# A minibinder on the helical surface of a DUF2934 protein

The surface covered by the binder in this study belongs to a DUF2934 domain-containing protein from Bradyrhizobium. It is largely helical, with aromatic and aliphatic side chains lying among charged ones.

Target sequence: MEDSQSHLRAKADKYRVFARWLSDRETAQRILTLTNELEQRASAMEKPSEEDIRKRAHELWEHAGKPENRDEEFWHLAEQELRNADKSSPLRTPDNL

Starting sequence of the 70-residue minibinder: SSDEDFVNAASSLLDDVEEDLGLKVLLSVLEQARDRLKAIIKAGKGSSVIRKRFKIIKKRIKETKAKLAN

In silico complex, binder last:
Amino acid sequence: MEDSQSHLRAKADKYRVFARWLSDRETAQRILTLTNELEQRASAMEKPSEEDIRKRAHELWEHAGKPENRDEEFWHLAEQELRNADKSSPLRTPDNL
Amino acid sequence: SSDEDFVNAASSLLDDVEEDLGLKVLLSVLEQARDRLKAIIKAGKGSSVIRKRFKIIKKRIKETKAKLAN
């Protein structure tokens, strides 16, 4: 029995509206923190678009030196990266030279 | 009114608040709902529905404080 993306967003919406009416700022902030977590979980369930996957896969392929016959490998990496954008993916440092 | 909107929203969320955020947050929400209901009643707008909700909220406050004391 999974929470659906729409269930998480509906719950977050209810809490966001409710937090606006609270006079206790500490309680409101705790509720808003939960709201943000619910929305992030719902976003993690969102399927990345095929266009976004293709763009990212092309970037990864170029960065790897344009290796031949590995298009599907970079497609898979891009898809995994976009699905897990806010999770424990490896740190990517800026290009430092 | 905004007080009635708050009480309606709070009443629909109390079990979720207890489950997701715990008894201390629940108590804060309940006490705010109690105060808003009391204000409605003191303003002369205390319908039978409002007074029933007031009794329900007060009962849950008592239960919540008992759970926190254990």
């Amino acid at each position: 029995m999974e929470d659906s993306q729409s269930h998480l967003r509906a719950k977050a919406d209810k809490y966001r509206v409710f937090a606006r009416w609270l006079s206790d700022r500490e309680t409101a902030q705790r509720i808003l923190t939960l709201t943000n977590e619910l929305e992030q979980r719902a976003s993690a369930m969102e399927k990345p678009s095929e266009e976004d996957i293709r763009k990212r896969a092309h970037e990864l392929w170029e960065h790897a030196g344009k290796p031949e016959n590995r298009d599907e490998e970079f497609w898979h990496l891009a898809e995994q990266e976009l699905r897990n954008a806010d999770k424990s993916s490896p740190l990517r440092t800026p290009d430092n030279l | 009114s905004s007080d009635e909107d708050f009480v309606n929203a709070a009443s629909s969320l109390l079990d979720d608040v207890e489950e997701d955020l715990g008894l201390k947050v629940l108590l804060s929400v309940l006490e705010q709902a109690r105060d808003r209901l009391k204000a409605i009643i003191k303003a002369g707008k205390g319908s039978s529905v409002i007074r029933k909700r007031f009794k329900i909220i007060k009962k849950r406050i008592k239960e919540t404080k008992a759970k926190l004391a254990n």

All structures and outcomes described here were computed, and remain plausible predictions untested by experiment.

At the start, F6, A10 and L13 of the binder's first helix and V29 of its second gathered around target F18. The loop between those helices hydrogen-bonded to target Y15. Along the second helix, D20 paired with target K11, while S28, Q32 and R36 made hydrogen bonds to the target's stretch from W21 to T27.

## Round 1: D16Q+L21M

Computed binding went down with D16Q+L21M. Binder D16 had rested against target K11 and made a backbone hydrogen bond to Y15, while binder L21 lay on target L34. The variant could not be placed reliably, so neither mutation could be singled out, and the starting design was retained.

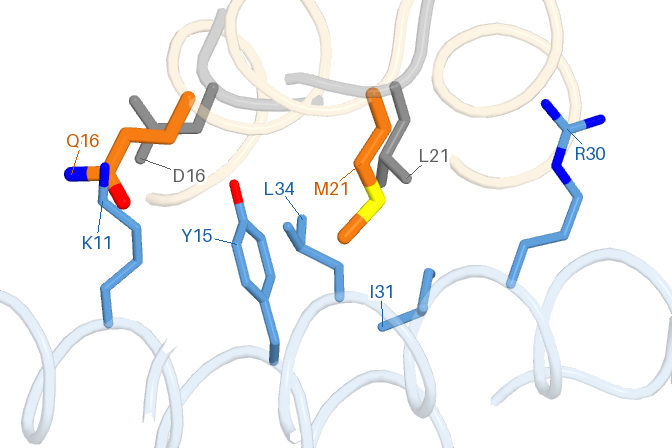
Binder mutations D16Q+L21M near target K11, Y15 and L34, with old side chains gray, new ones orange and target residues blue. Throughout, dashed lines are the polar contacts of just the one model drawn; a bond that most other predictions lack is treated as absent in the text.

## Round 2: Q32M

Q32M alone sent computed binding down. The binder's glutamine had touched target L22 and hydrogen-bonded to S23. Methionine is similar in size but has no amide, so the loss of hydrogen bonding was a likely cause, although no dependable pose emerged to confirm it.

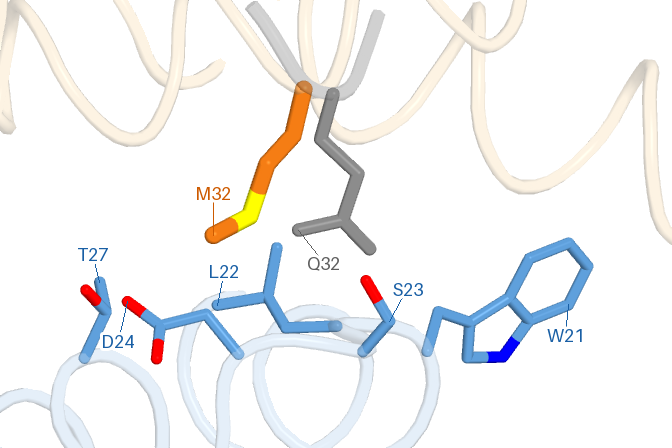
Binder mutation Q32M beside target L22, S23 and D24.

## Round 3: A10I+L21E

With A10I+L21E, computed binding again went down. Binder A10 had sat against target F18, and binder L21 against target L34. The new arrangement was uncertain: isoleucine may have crowded the aromatic ring, or glutamate may have been a poor partner for leucine.

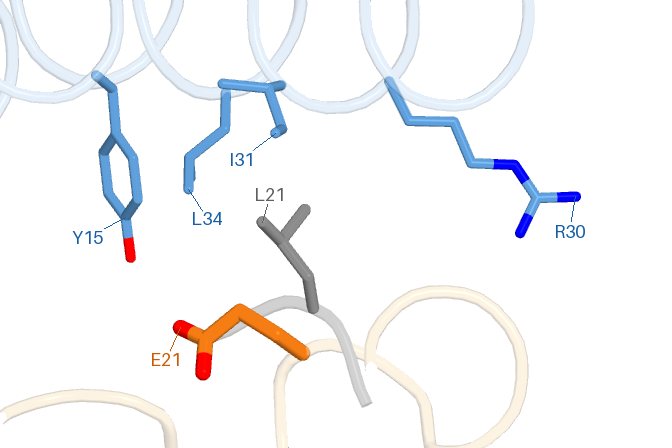
Binder mutation L21E, laid onto the earlier pose, near target Y15, R30, I31 and L34.

## Round 4: R36A

Computed binding went up with R36A, which was carried forward. The binder's arginine had hydrogen-bonded to the backbone of target W21. Alanine made no lasting contact, but binder Q32 took up a bond to that backbone, suggesting that a neighboring polar group could serve there once the long side chain was gone.

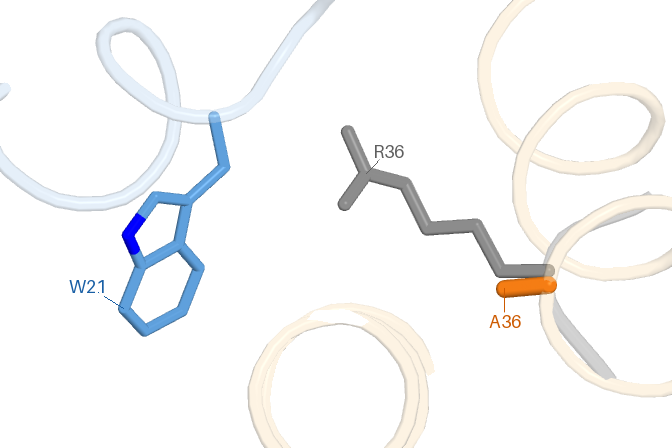
Binder mutation R36A beside target W21.

## Round 5: L26T+V29I

Adding L26T+V29I moved computed binding up again, and both joined R36A in the best design so far. Binder position 26 had no persistent target contact before or after, while position 29 stayed on target F18. Isoleucine's extra carbon may have improved the fit against the ring, but its contribution was not isolated.

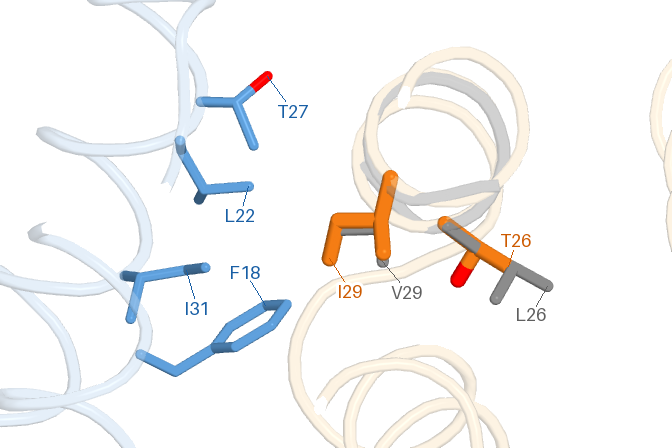
Binder mutations L26T+V29I near target F18, L22, T27 and I31.

## Round 6: V25I+S28L

The pair V25I+S28L brought computed binding down and was dropped. Binder I25 kept valine's contact with target R30 and also reached T27, and binder V17 gained a backbone hydrogen bond to target Y15. However, binder S28 had hydrogen-bonded to target D24 and T27, whereas L28 simply lay against D24. Replacing a carboxylate's polar partner with hydrocarbon may have outweighed the gains in this pose.

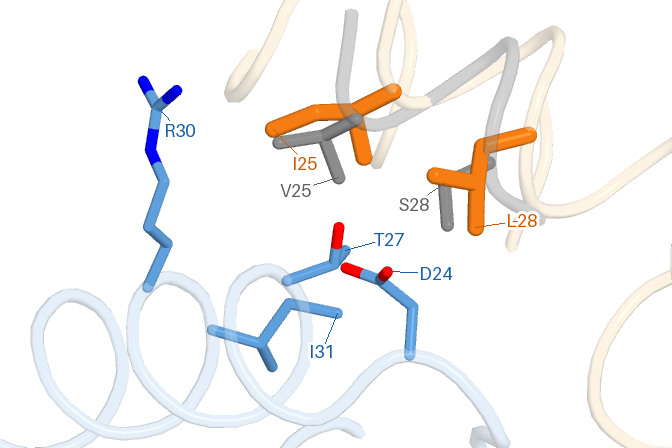
Binder mutations V25I+S28L among target D24, T27, R30 and I31.

## Round 7: E18K+G22E+V25I

Computed binding went far down with E18K+G22E+V25I. Of the original binder residues, only V25 had held a steady contact, against target R30. The variant had no trustworthy pose, leaving the cause unresolved.

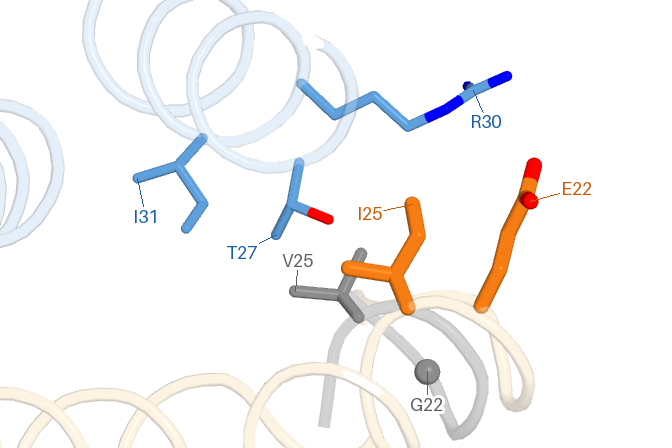
Binder mutations G22E+V25I near target T27, R30 and I31.

## Round 8: A10V+V25I

A10V+V25I also drove computed binding sharply down. Both mutations enlarged binder side chains already touching the target, A10 at F18 and V25 at R30. Crowding was a reasonable inference, but the model gave no reliable complex in which to check it.

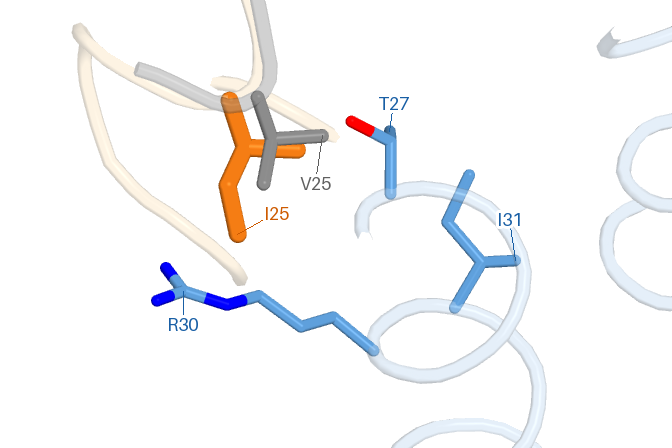
Binder mutation V25I beside target T27, R30 and I31.

## Round 9: A9L+Q32T

After A9L+Q32T, computed binding went down steeply. Binder A9 had lain on target F18, while binder Q32 touched target L22 and hydrogen-bonded to S23 and the W21 backbone. The new contacts could not be established. Leucine may have been too large for its place, or threonine too short to reach glutamine's partners.

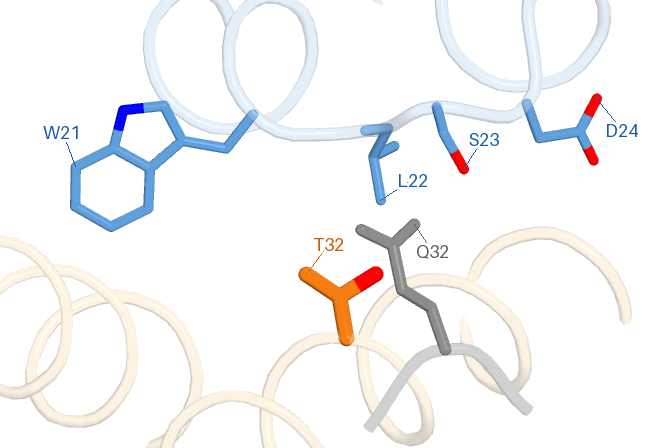
Binder mutation Q32T beside target W21, L22, S23 and D24.

## Round 10: L13T+I29L

Computed binding went a long way down with L13T+I29L. Binder L13 had spanned target K14, Y15 and F18, and binder I29 also met F18. Shortening one side chain and changing the branching of the other plausibly loosened the fit around that ring, though the resulting pose was uncertain.

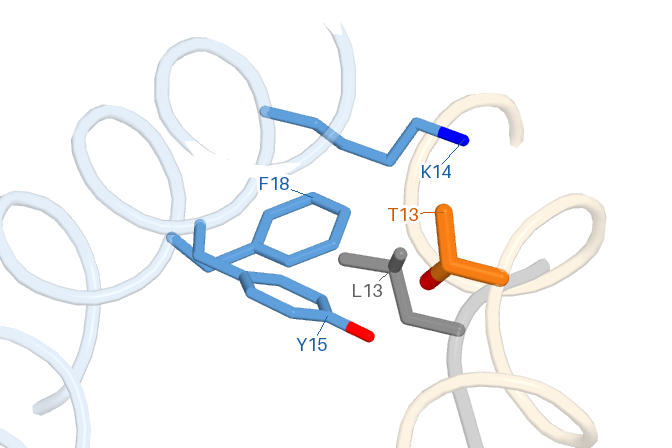
Binder mutation L13T near target K14, Y15 and F18.

## Round 11: G22E

On its own, G22E took computed binding far down, leaving the round 5 design as the best so far. Binder G22 had no regular target partner, and the variant lacked a credible placement, so the contacts did not explain the loss.

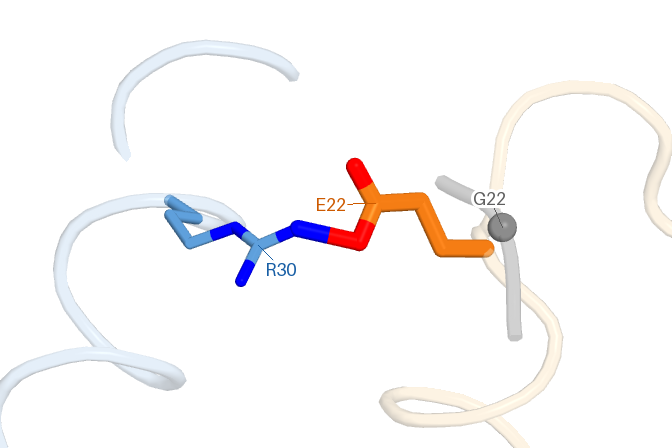
Binder mutation G22E near target R30.

## Round 12: E18K+G22E+A36R

With E18K+G22E+A36R, computed binding went up, and all three mutations were kept. Binder E22 now lay against target R30 and formed a salt bridge with it. The restored R36 again bonded to the backbone of target W21, while K18, like the glutamate before it, had no steady partner.

Elsewhere, binder D20 let go of target K11, Y15 and L34, as binder L13, D16 and L21 gained contacts with target I31, Y15 and R30, respectively. G22E had been unfavorable alone, and removing R36 had earlier been favorable. The gain therefore seemed to depend on the combination, perhaps because it allowed an arrangement that accommodated the glutamate.

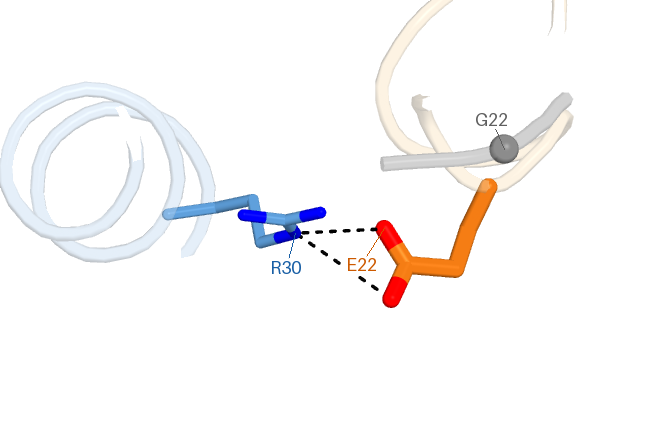
Binder mutation G22E beside target R30, with the old binder laid onto the new pose.

## Round 13: K24H

K24H left computed binding essentially level and was not adopted. The binder's lysine had no sustained target contact, and histidine only grazed target E26, apparently too lightly to matter.

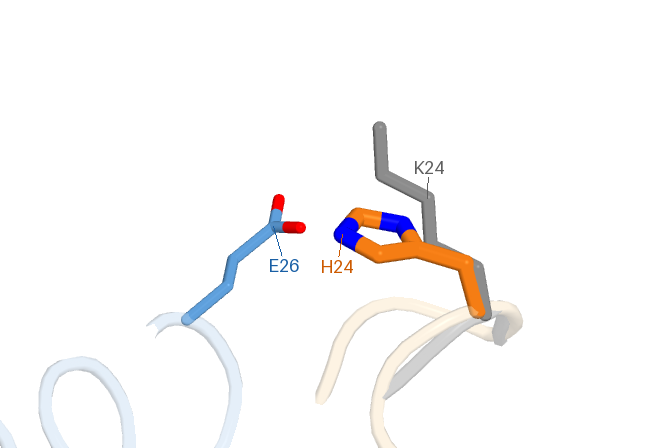
Binder mutation K24H near target E26.

## Round 14: E19D+S28L

Computed binding went up with E19D+S28L, giving a new best design so far, and the binder shifted on the target. Where binder E19 had been unengaged, D19 lay against target L8, L38 and R41 and formed a salt bridge with R41. Binder position 28 exchanged its hydrogen bonds to target D24 and T27 for packing against R30 and I31.

Binder D20 also paired with target R41, binder K18 reached target H7, and binder D16 traded its hydrogen bond to target Y15 for a backbone bond to K11. Binder A10 and L13 lost touch with target F18 and I31, respectively.

In round 6, L28 had faced an aspartate. Here it met an isoleucine and the long side chain of an arginine, which probably suited it better. Neither mutation was tested alone, however, so the gain belonged to the pair.

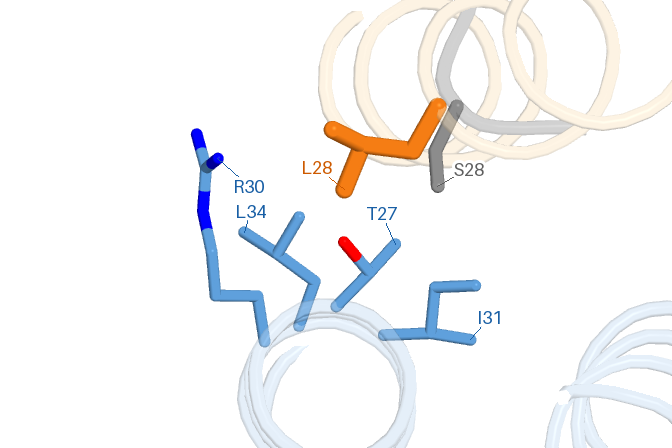
Binder mutation S28L near target T27, R30, I31 and L34, with the old binder laid onto the new pose.

## Round 15: L13T

L13T pulled computed binding down and was discarded. The binder's leucine had rested on target F18, which threonine scarcely reached. Binder A10, E22 and L28 picked up contacts, but the binder's loop lost its own with target H7, K11 and L38. A smaller, more polar side chain presumably covered the ring less well and unsettled the adjoining loop.

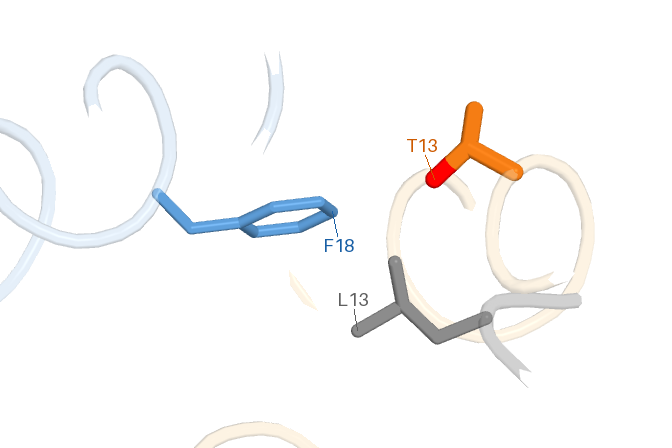
Binder mutation L13T beside target F18, with the old binder laid onto the new pose.

## Round 16: L13M+V25F

Computed binding went sharply down with L13M+V25F. Binder L13 had contacted target F18, and binder V25 by now sat among target Y15, I31 and L34. Phenylalanine may have overfilled that space, but no reliable pose was found, and methionine could have contributed.

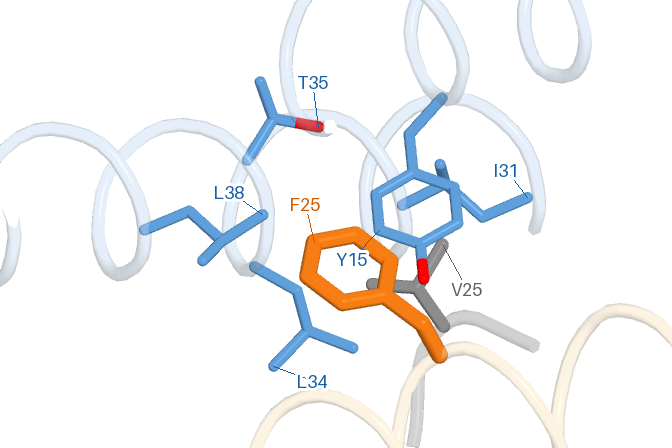
Binder mutation V25F among target Y15, I31, L34, T35 and L38.

## Round 17: A9D+T26A+L28Y

A9D+T26A+L28Y sent computed binding far down. Binder A9 had lain on target F18 and W21, binder T26 had brushed target Y15, and binder L28 had met target R30 and I31. With the new pose undetermined, a charge against the aromatic rings and excess bulk at position 28 were both possible causes.

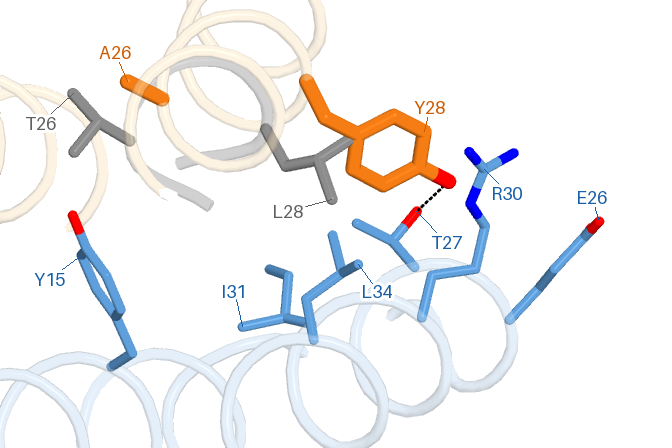
Binder mutations T26A+L28Y near target Y15, R30, I31 and L34.

## The resulting design

The best design overall came from round 14, with computed binding far above that of the start and a confidently predicted interface. It carried E18K+E19D+G22E+L26T+S28L+V29I, with position 36 returned to arginine.

Final sequence: SSDEDFVNAASSLLDDVKDDLELKVTLLILEQARDRLKAIIKAGKGSSVIRKRFKIIKKRIKETKAKLAN

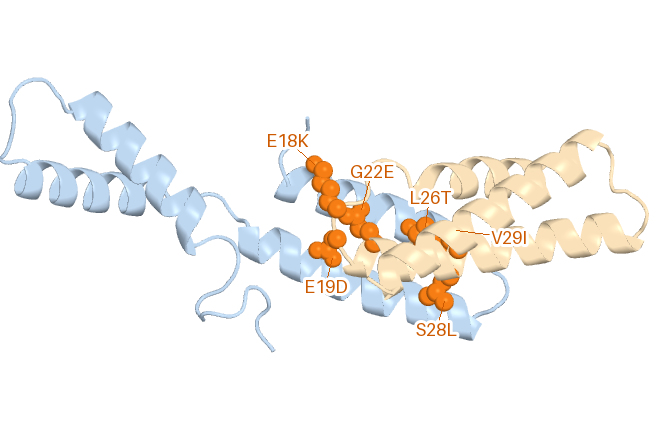
The final complex, with the target pale blue, the binder pale orange and side chains that differ from the start as orange spheres.

## What this target wants from a binder

The predictions favored a closely fitted hydrophobic center. Binder F6, A9, L13 and I29 surrounded target F18, with F6 and A9 also covering W21. Alongside, binder V25 fitted among target Y15, I31 and L34, and binder L28 lay on target R30 and I31.

Around that center, the favored design supplied complementary polar groups. Acidic binder residues D19 and D20 paired with target R41, next to binder L21 on target E37, L38 and R41. Binder E22, which first paired with target R30, ended with a salt bridge to K11 and a hydrogen bond to H7. At the other end, the amide of binder Q32 bonded to target D24, and binder R36 to the backbone of target W21, although alanine had been preferred at position 36 in an earlier setting.

The predictions disfavored shortening binder L13 to threonine or removing the amide of Q32. Every variant with a larger side chain at binder position 9, 10 or 25 also lost computed binding, though always in company with other mutations. Glutamate at 22 and leucine at 28 were favored only in particular combinations, so each is best judged by the target residues it faces in the modelled pose.